A tyrosine flanked by an aspartate and a glutamine marks one edge of a site of helices and loops on pyrin domain-containing protein 1 from Crotalinae, the pit vipers. The binder is an antibody Fv.

Target sequence, possibly a single domain: MSVSVRDYIGKVLRDLTDDEFRRFKANLRDYQVGPGYENIPRGQLQNADALTVSDLLISYYCEDYAMEVASAVLMASNCMPQAQMLLGR

Starting binder: VH: EVKLEESGGGLVQPGGSMKLSCVASGITFKKYGQSWVRQSPEKGLEWVAEIGPKSQKYATHYAASVKGRFTISRDDSKSSVYLQMNNLRPEDTGIYYCTTGRFRIMRFTYWGQGTSLTVSS VL: DIVLTQSPASLAVSLGQRATISCRASESVKNVNINYLNWFQQRPGQPPKLLIYAGSYLQSGVPARFSGSGSGTDFSLNIHPMEEDDTAMYFCQQNYKDVTTFGGGTKLEIK

The two are predicted to dock like this:
């Protein structure tokens, strides 16, 4: 096992342009998450870099649901190549 | 190769009970959501029930037509999902498919061949 | 429950031409910019097969002549060019909330 889920999500998010990453964070804030979960507050996302966003995803959603949320929000952000990296893992 | 194999169907009288099973291979079963979808000539495809993976606390949801009569369950150690069907009605007749997918957007990615249930006197 | 209405119920298309199948949802199936609407093909004697997910994304192994479009409540599946192997039933499906529903199906055949 060479890469944790946290590090993998961070790597995928670092592959985004600044504009794509900004769009990802905005869509993540607004994404309607499942029962028993809450959205990550805007204040925590506003200045977060890719690894910090990955940490937040894991903290709020745990590993497996974080993968699903990140994939959906990447798709919502027109970042399909990066979404497919998560869908295929 | 992902394979899903249903079993347990057959002929049952109205008011009877039946338990369907499905065994999966070729996936990390504990990370996948599991569902049952049935098909009849009269109603076409009809979703019956779902059970989420452990990461979603095994949350279950049921179609209104089966709620209170059917119970979905899973055993991750056996890579299996089950459907306990009680108080069966003629309108429950159909082919029952086991389906699976990792993420909700693709919940119905893989399908079994189906098992036939006939509820008739 | 969200009702999915497919049209037409039956469609005959000449080889090489375009087939278009519509699916209308009784309420929006969109979460942010993601549409929780999928398309399935079912050939005779076979289980359904996923073609399109999230309204417009091709499942692995599905030919590029299949495409999906639409958003919110109105969706279309397009097949161009039509080939003999495309004779099948086609279903749309949504799982925006807890309850999943399928469309009534469209029978597609060669004219």
């Amino acid at each position: 096992m060479s890469v944790s889920v946290r590090d993998y999500i961070g790597k995928v998010l670092r592959d985004l342009t600044d504009d794509e990453f900004r769009r990802f964070k905005a869509n993540l804030r607004d994404y309607q998450v499942g029962p028993g979960y809450e959205n990550i507050p805007r204040g925590q996302l506003q200045n977060a870099d890719a690894l910090t966003v990955s940490d937040l995803l894991i903290s709020y959603y745990c590993e497996d649901y974080a993968m699903e949320v990140a994939s959906a929000v990447l798709m919502a952000s027109n970042c399909m190549p990066q979404a497919q990296m998560l869908l295929g893992r | 190769e992902v394979k899903l194999e249903e079993s347990g169907g057959g002929l049952v009288q109205p008011g009877g009970s039946m338990k369907l099973s499905c065994v999966a291979s070729g996936i990390t079963f504990k990370k996948y959501g599991q569902s049952w979808v049935r098909q009849s000539p009269e109603k076409g495809l009809e979703w019956v029930a779902e059970i989420g993976p452990k990461s979603q606390k095994y949350a279950t949801h049921y179609a209104a037509s089966v709620k209170g009569r059917f119970t979905i369950s899973r055993d991750d150690s056996k890579s299996s999902v089950y459907l306990q069907m009680n108080n069966l009605r003629p309108e429950d007749t159909g082919i029952y498919y086991c389906t699976t997918g990792r993420f909700r957007i693709m919940r119905f990615t893989y399908w079994g061949q189906g098992t036939s249930l006939t509820v008739s006197s | 429950d969200i009702v999915l209405t497919q049209s037409p119920a039956s469609l005959a298309v000449s080889l090489g031409q375009r087939a278009t199948i519509s699916c209308r949802a009784s309420e929006s199936v969109k979460n942010v910019n993601i549409n929780y609407l999928n398309w399935f093909q079912q050939r005779p004697g076979q289980p359904p097969k996923l073609l399109i997910y999230a309204g417009s994304y091709l499942q692995s192994g599905v030919p590029a002549r299949f495409s999906g479009s639409g958003s919110g409540t109105d969706f279309s599946l397009n097949i161009h060019p039509m080939e003999e192997d495309d004779t099948a039933m086609y279903f749309c499906q949504q799982n925006y909330k807890d309850v999943t529903t399928f469309g009534g199906g469209t029978k597609l055949e060669i004219k």

Every structure and binding effect here is computed, and none is measured. Residues are numbered sequentially along each chain. Each variant is built on, and compared with, the best design so far, called the incumbent.

Q: Heavy-chain F103 in CDR-H3 packs against target M67, E68 and L87. Light-chain Y57 (CDR-L2) rests on target M75 and M80, and Y96 (CDR-L3) hydrogen-bonds to target Q32. Assume F103R, Y57V and Y96L are introduced. Is binding predicted to drop?

A: Yes, it is predicted to drop. R103 keeps its packing and adds backbone bonds to target L86 and R89, but V57 loses M75 and L96 loses Q32. Those losses may outweigh the gain.

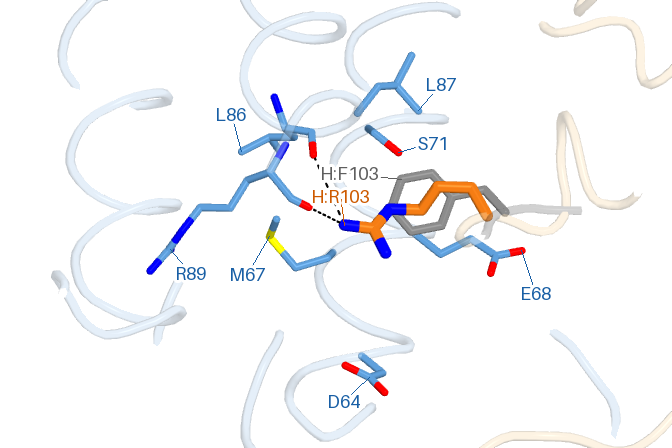
Heavy-chain F103R near target M67, E68 and L87, with the old side chain gray, the new one orange and target residues blue. Each close-up shows one of several predicted models, with close polar atoms joined by dashes; only those that persist from model to model count as bonds in the text.

Q: In light-chain CDR-L1, V32 touches target N27, D30 and Y31, and N33 bonds to the target A76 backbone. Does binding get worse or better with light-chain V32I, N33H, Y57G and Y96L?

A: Far worse, by prediction. I32 retains only D30, H33 loses the bond, G57 hardly reaches M80 and L96 lets go of Q32. New contacts elsewhere apparently cannot compensate.

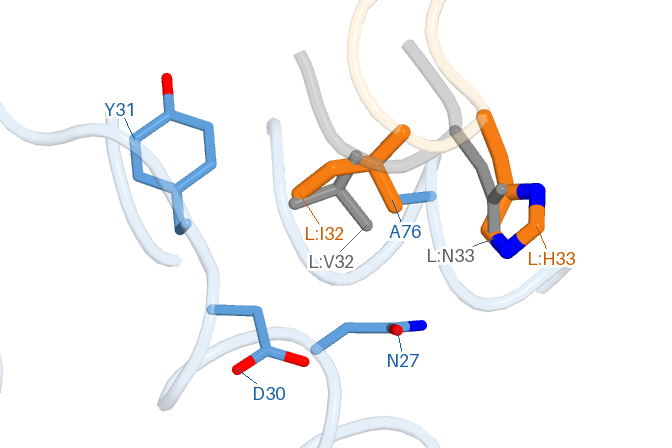
Light-chain V32I and N33H beside target N27, D30, Y31 and A76.

Q: Light-chain I34 (CDR-L1) lies on target M75 and A76. Heavy-chain M106 (CDR-H3) touches target L87, while K54 and G101 have no steady contact. Should I34L with M106I, K54R and G101S be avoided?

A: No, predicted binding rises, and this becomes the incumbent. I106 keeps L87, R54 and S101 stay clear, and L34 adds target A72. Leucine may fit this nonpolar helix face better, though no replacement is isolated.

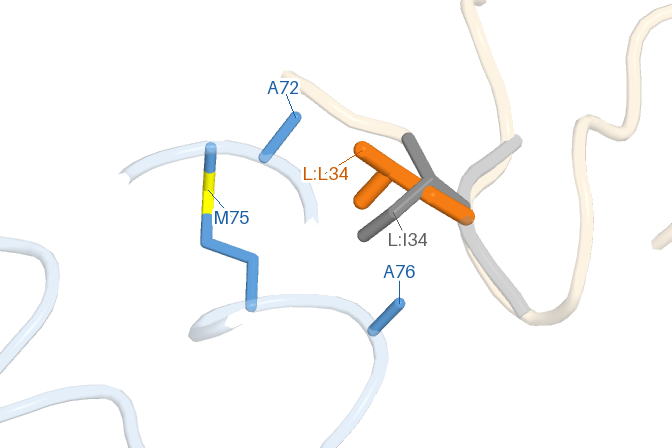
Light-chain I34L against target A72, M75 and A76.

Q: Heavy-chain I105 (CDR-H3) now packs on target M75, while G33, G52 and K57 make no lasting contact. Is the variant with heavy-chain I105V, G33A, G52S and K57S a stronger binder?

A: No, it is predicted to bind about as well, so the incumbent stays. The smaller valine still reaches M75, and the others remain off the target.

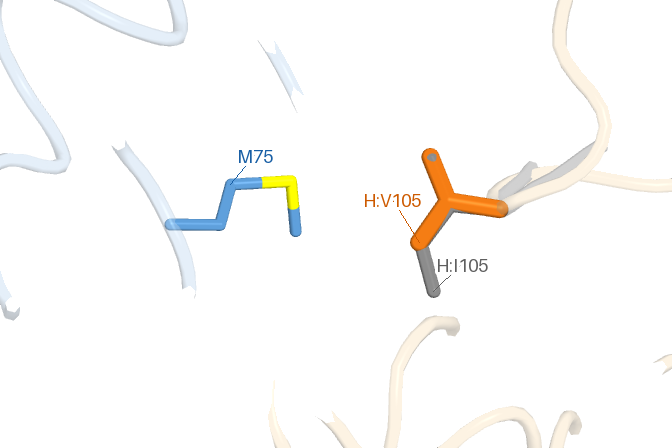
Heavy-chain I105V next to target M75.

Q: Heavy-chain S55 (CDR-H2) hydrogen-bonds to target D64. In light-chain CDR-L1, N33 bonds to the target A76 backbone and Y36 to target Y31. Do S55E, N33V and Y36E make a weaker binder?

A: Yes, a much weaker one is predicted. E55 gains backbone bonds but brings its negative charge close to D64, probably a repulsion. Both light-chain bonds vanish, as does the one from light-chain Y96 to target Q32.

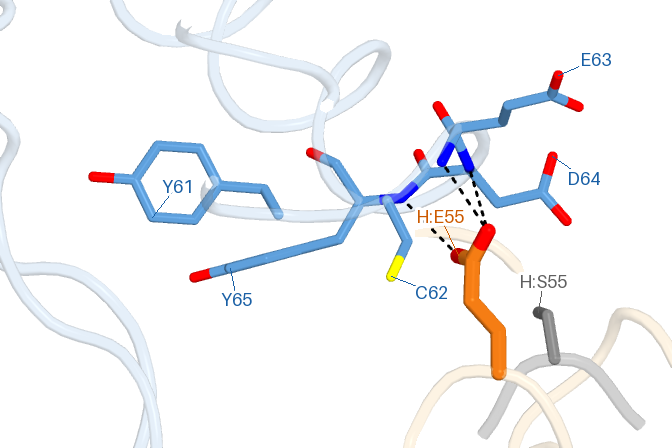
Heavy-chain S55E among target C62, E63, D64 and Y65.

Q: Light-chain V32 sits against target N27, D30 and Y31, Y57 against M80, and Y96 bonds to Q32. Assume V32L, Y57R and Y96N are introduced. Is binding predicted to drop?

A: Yes, predicted binding falls. L32 adds target A76 and R57 keeps M80, but N96 loses Q32, perhaps because asparagine is too short.

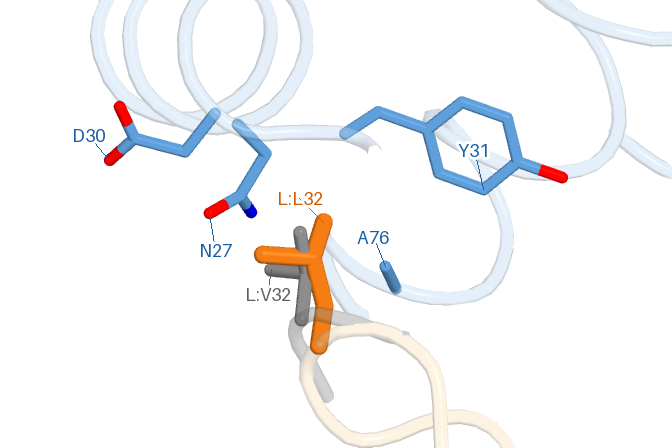
Light-chain V32L near target N27, D30, Y31 and A76.

Q: Heavy-chain K31 (CDR-H1) and Q56 (CDR-H2) have no steady target contact, and light-chain Y36 bonds to target Y31. Is binding worse or better with K31S, Q56F and Y36F?

A: Better, by prediction, and all three carry forward. F56 packs against target G34, Y37 and Y65, while S31 bonds to D64. Heavy-chain S55 trades D64 for the target Y37 backbone. The new aromatic packing and bonds plausibly outweigh the hydroxyl bond that F36 gives up.

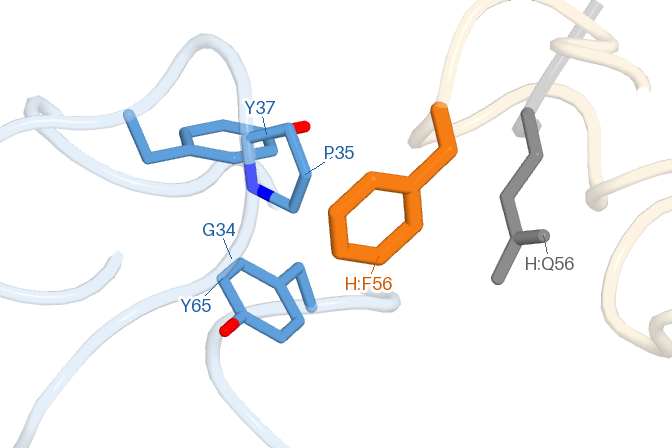
Heavy-chain Q56F beside target G34, P35, Y37 and Y65.

Q: Heavy-chain F29 and Q34 (CDR-H1) and light-chain T100 (CDR-L3) hold no target residue. Should F29L, Q34V and T100S be avoided?

A: Not necessarily; they are predicted to be neutral, and the incumbent remains. None gains a contact, and heavy-chain F103 slips off target M67 at no evident cost.

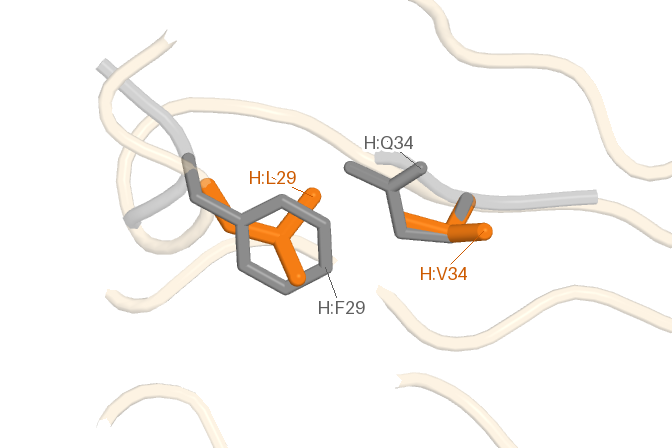
Heavy-chain F29L and Q34V, with no target residue close enough to draw.

Q: In heavy-chain CDR-H3, R102 bonds to the target R89 backbone and I106 grazes L87. Light-chain F36 grazes target Y31. Is the R102K, I106P and F36Y variant a stronger binder?

A: No, predicted binding is about level, and it is not kept. K102 loses its bond, P106 still grazes L87, and Y36 regains the Y31 bond. Loss and gain may cancel.

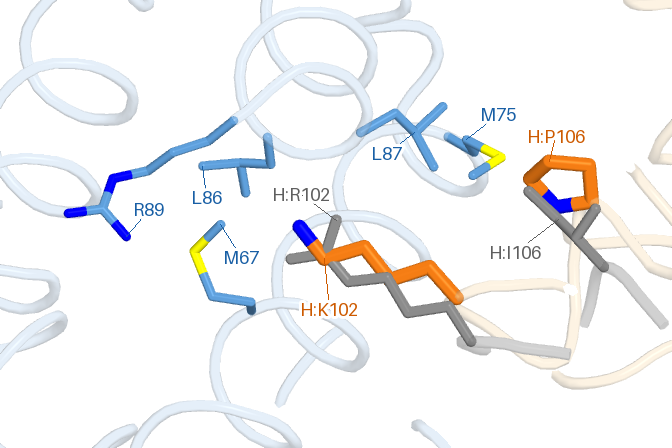
Heavy-chain R102K and I106P near target L87 and R89.

Q: Heavy-chain S31 bonds to target D64. Light-chain Y53, a framework residue, covers target M75, M80 and L87 and bonds to Q84, while light-chain D98 brushes target P35. Do S31G, Y53S and D98T weaken binding?

A: Yes, it is predicted to weaken. All three positions lose contact. Glycine has no hydroxyl for D64, and serine is probably too small to cover the methionines.

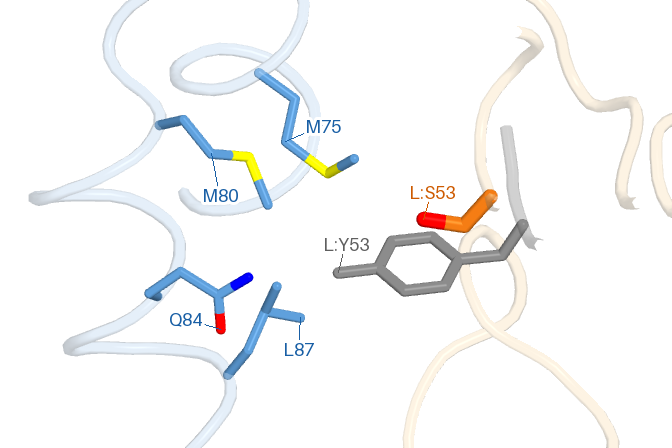
Light-chain Y53S facing target M75, M80, Q84 and L87.

Q: Heavy-chain S31 holds target D64, F56 meets G34, Y37 and Y65, and F103 meets M67, E68 and L87. Light-chain L34 lies on target A72 and M75. Assume S31V, F56W, F103L and L34E are introduced. Is binding predicted to drop?

A: Yes, it is predicted to drop sharply. The complex cannot be modelled reliably, so contacts offer no explanation. A charge on the nonpolar helix face is one suspect.

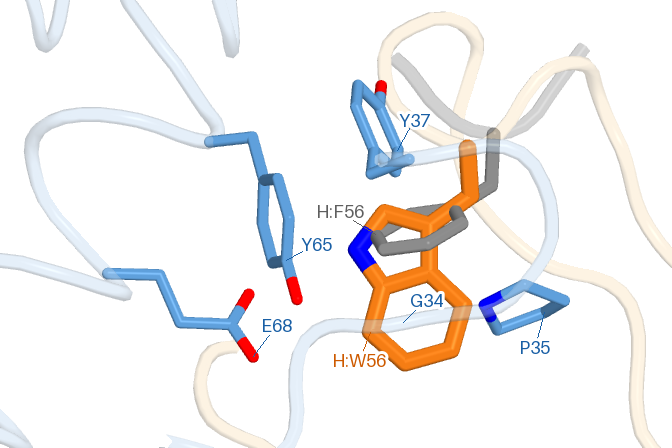
Heavy-chain F56W near target G34, Y37 and Y65.

Q: Light-chain N31 (CDR-L1) packs on target Y31 and Q32 and bonds to the Q32 backbone, while L34 covers A72 and M75. Heavy-chain S31 and S55 bond to target D64 and Y37. Is binding worse or better with light-chain N31W and L34W plus heavy-chain S31H and S55M?

A: Much worse, by prediction, with no dependable binding arrangement. Every replacement adds bulk, so crowding is plausible.

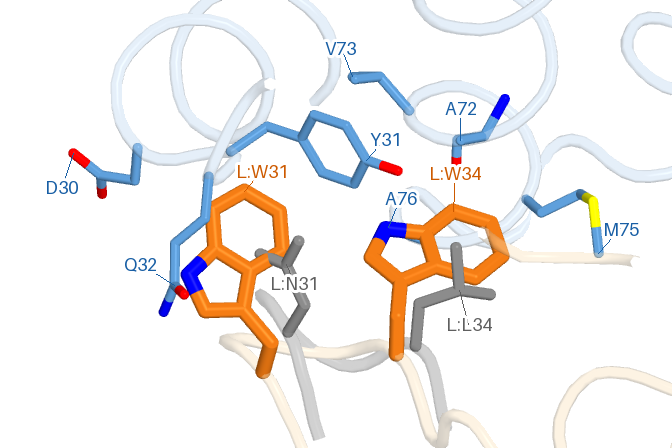
Light-chain L34W and N31W laid onto the incumbent's pose, near target Y31, Q32, A72 and M75.

Q: Heavy-chain S55 and F56 both meet target Y37, and light-chain N31 and Y96 both bond to target Q32. Should S55K, F56L, N31V and Y96K be avoided?

A: As a set, yes; predicted binding falls steeply and the pose is uncertain. Disturbing both pairs at once may leave the target's loop poorly held.

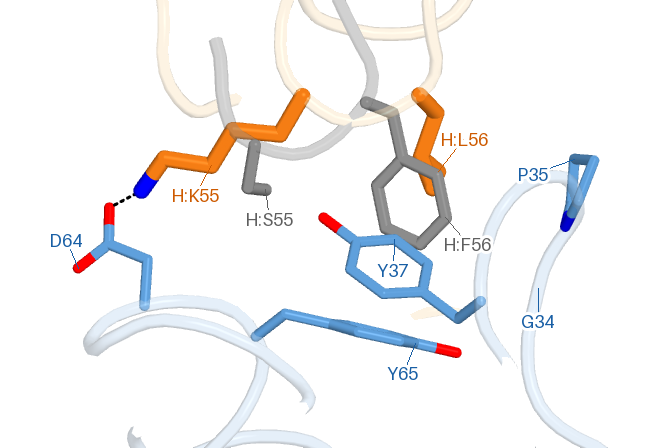
Heavy-chain S55K and F56L near target G34, Y37, D64 and Y65.

Q: Light-chain N33 touches target A76, Y53 spans M75, M80, Q84 and L87, and Y96 bonds to Q32. Is the N33T, Y53R and Y96R variant a stronger binder?

A: No, it is predicted to be far weaker. Both arginines keep their hydrogen bonds and T33 adds one to A76, but R53 loses the nonpolar packing. Heavy-chain S31 also releases target D64. Polar bonds alone seem a poor substitute for the rings.

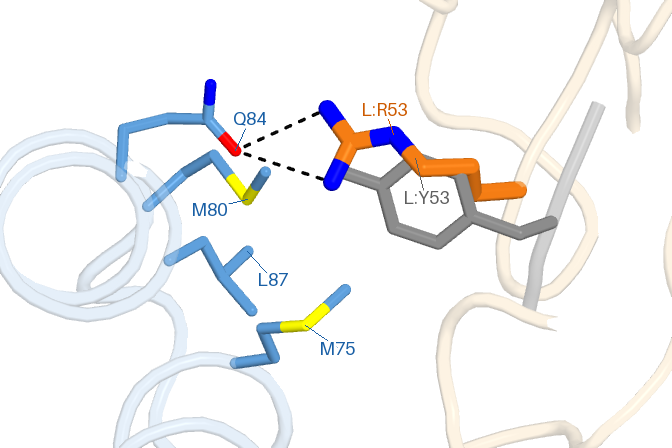
Light-chain Y53R beside target M75, M80, Q84 and L87.

Q: Heavy-chain S31 bonds to target D64 and F103 rests on M67, E68 and L87. Light-chain N31 holds target Y31 and Q32, and Y57 touches M75 and M80. Do S31R, F103Y, N31H and Y57L make a weaker binder?

A: Yes, far weaker in the prediction. No trustworthy pose emerges, leaving the cause unresolved.

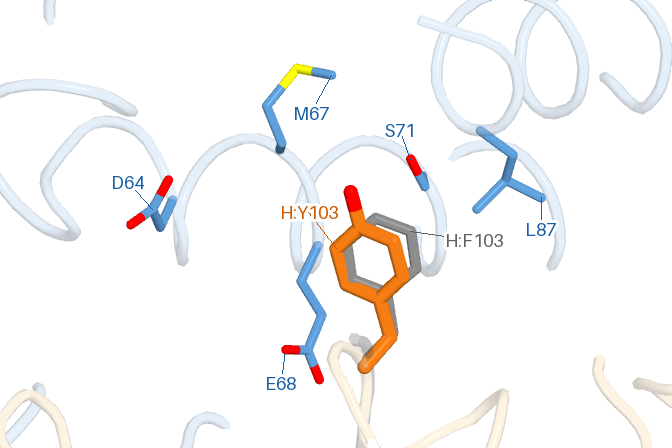
Heavy-chain F103Y near target M67, E68, S71 and L87.

Q: Heavy-chain I105 grazes target E68, while Q34 and R107 (CDR-H3) have no steady contact. Assume heavy-chain Q34V, I105V and R107S are introduced. Is binding predicted to drop?

A: No, it is predicted to rise, making this the incumbent. V105 only brushes target M75, the other two stay clear, and light-chain Y53 loses M75, so contacts do not explain the gain. Q34V and I105V appeared in neutral variants, which points toward R107S without isolating it.

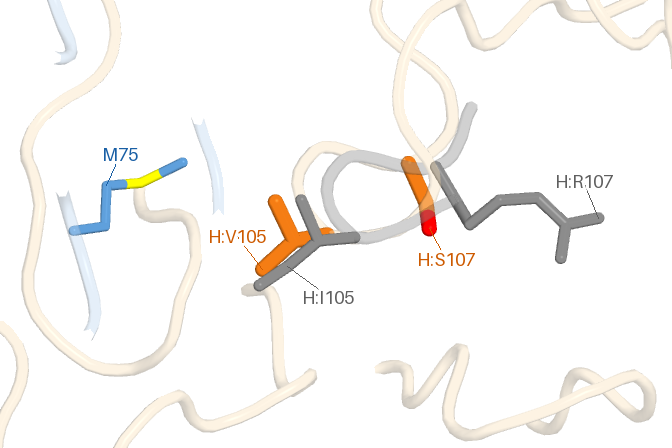
Heavy-chain I105V and R107S, with target M75.

This last variant is the best overall, with a confidently modelled interface and far better predicted binding than the start. It carries heavy-chain K31S, Q34V, K54R, Q56F, G101S, I105V, M106I and R107S, plus light-chain I34L and Y36F.

Final binder: VH: EVKLEESGGGLVQPGGSMKLSCVASGITFKSYGVSWVRQSPEKGLEWVAEIGPRSFKYATHYAASVKGRFTISRDDSKSSVYLQMNNLRPEDTGIYYCTTSRFRVISFTYWGQGTSLTVSS VL: DIVLTQSPASLAVSLGQRATISCRASESVKNVNLNFLNWFQQRPGQPPKLLIYAGSYLQSGVPARFSGSGSGTDFSLNIHPMEEDDTAMYFCQQNYKDVTTFGGGTKLEIK

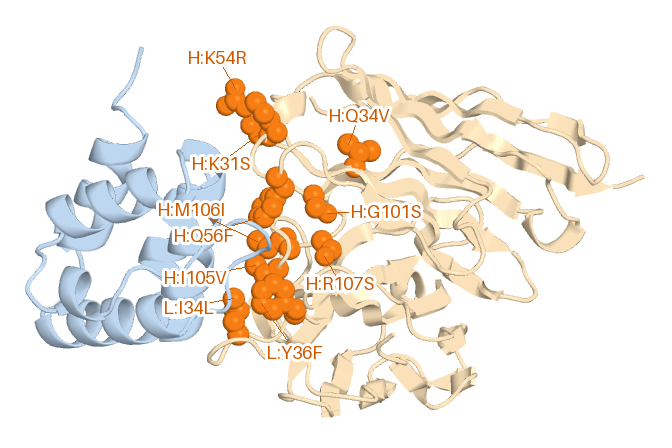
The whole final complex, target pale blue and binder pale orange, with side chains that differ from the start as orange spheres.

The predictions favor phenylalanine at heavy-chain 56 against target G34, Y37 and Y65, and at heavy-chain 103 against M67, E68 and L87. Small serines at heavy-chain 31 and 55 supply bonds to target D64 and the Y37 backbone. On the light chain, they favor leucine at 34 over target A72 and M75, tyrosines at 53 and 57 over M80, and N31 and Y96 bonded to target Q32. Because replacements always come in groups, each preference is an inference. The predictions disfavor removing those tyrosines, adding bulk at light-chain 31 and 34, and placing an acid beside target D64 or charge on the methionine-rich face.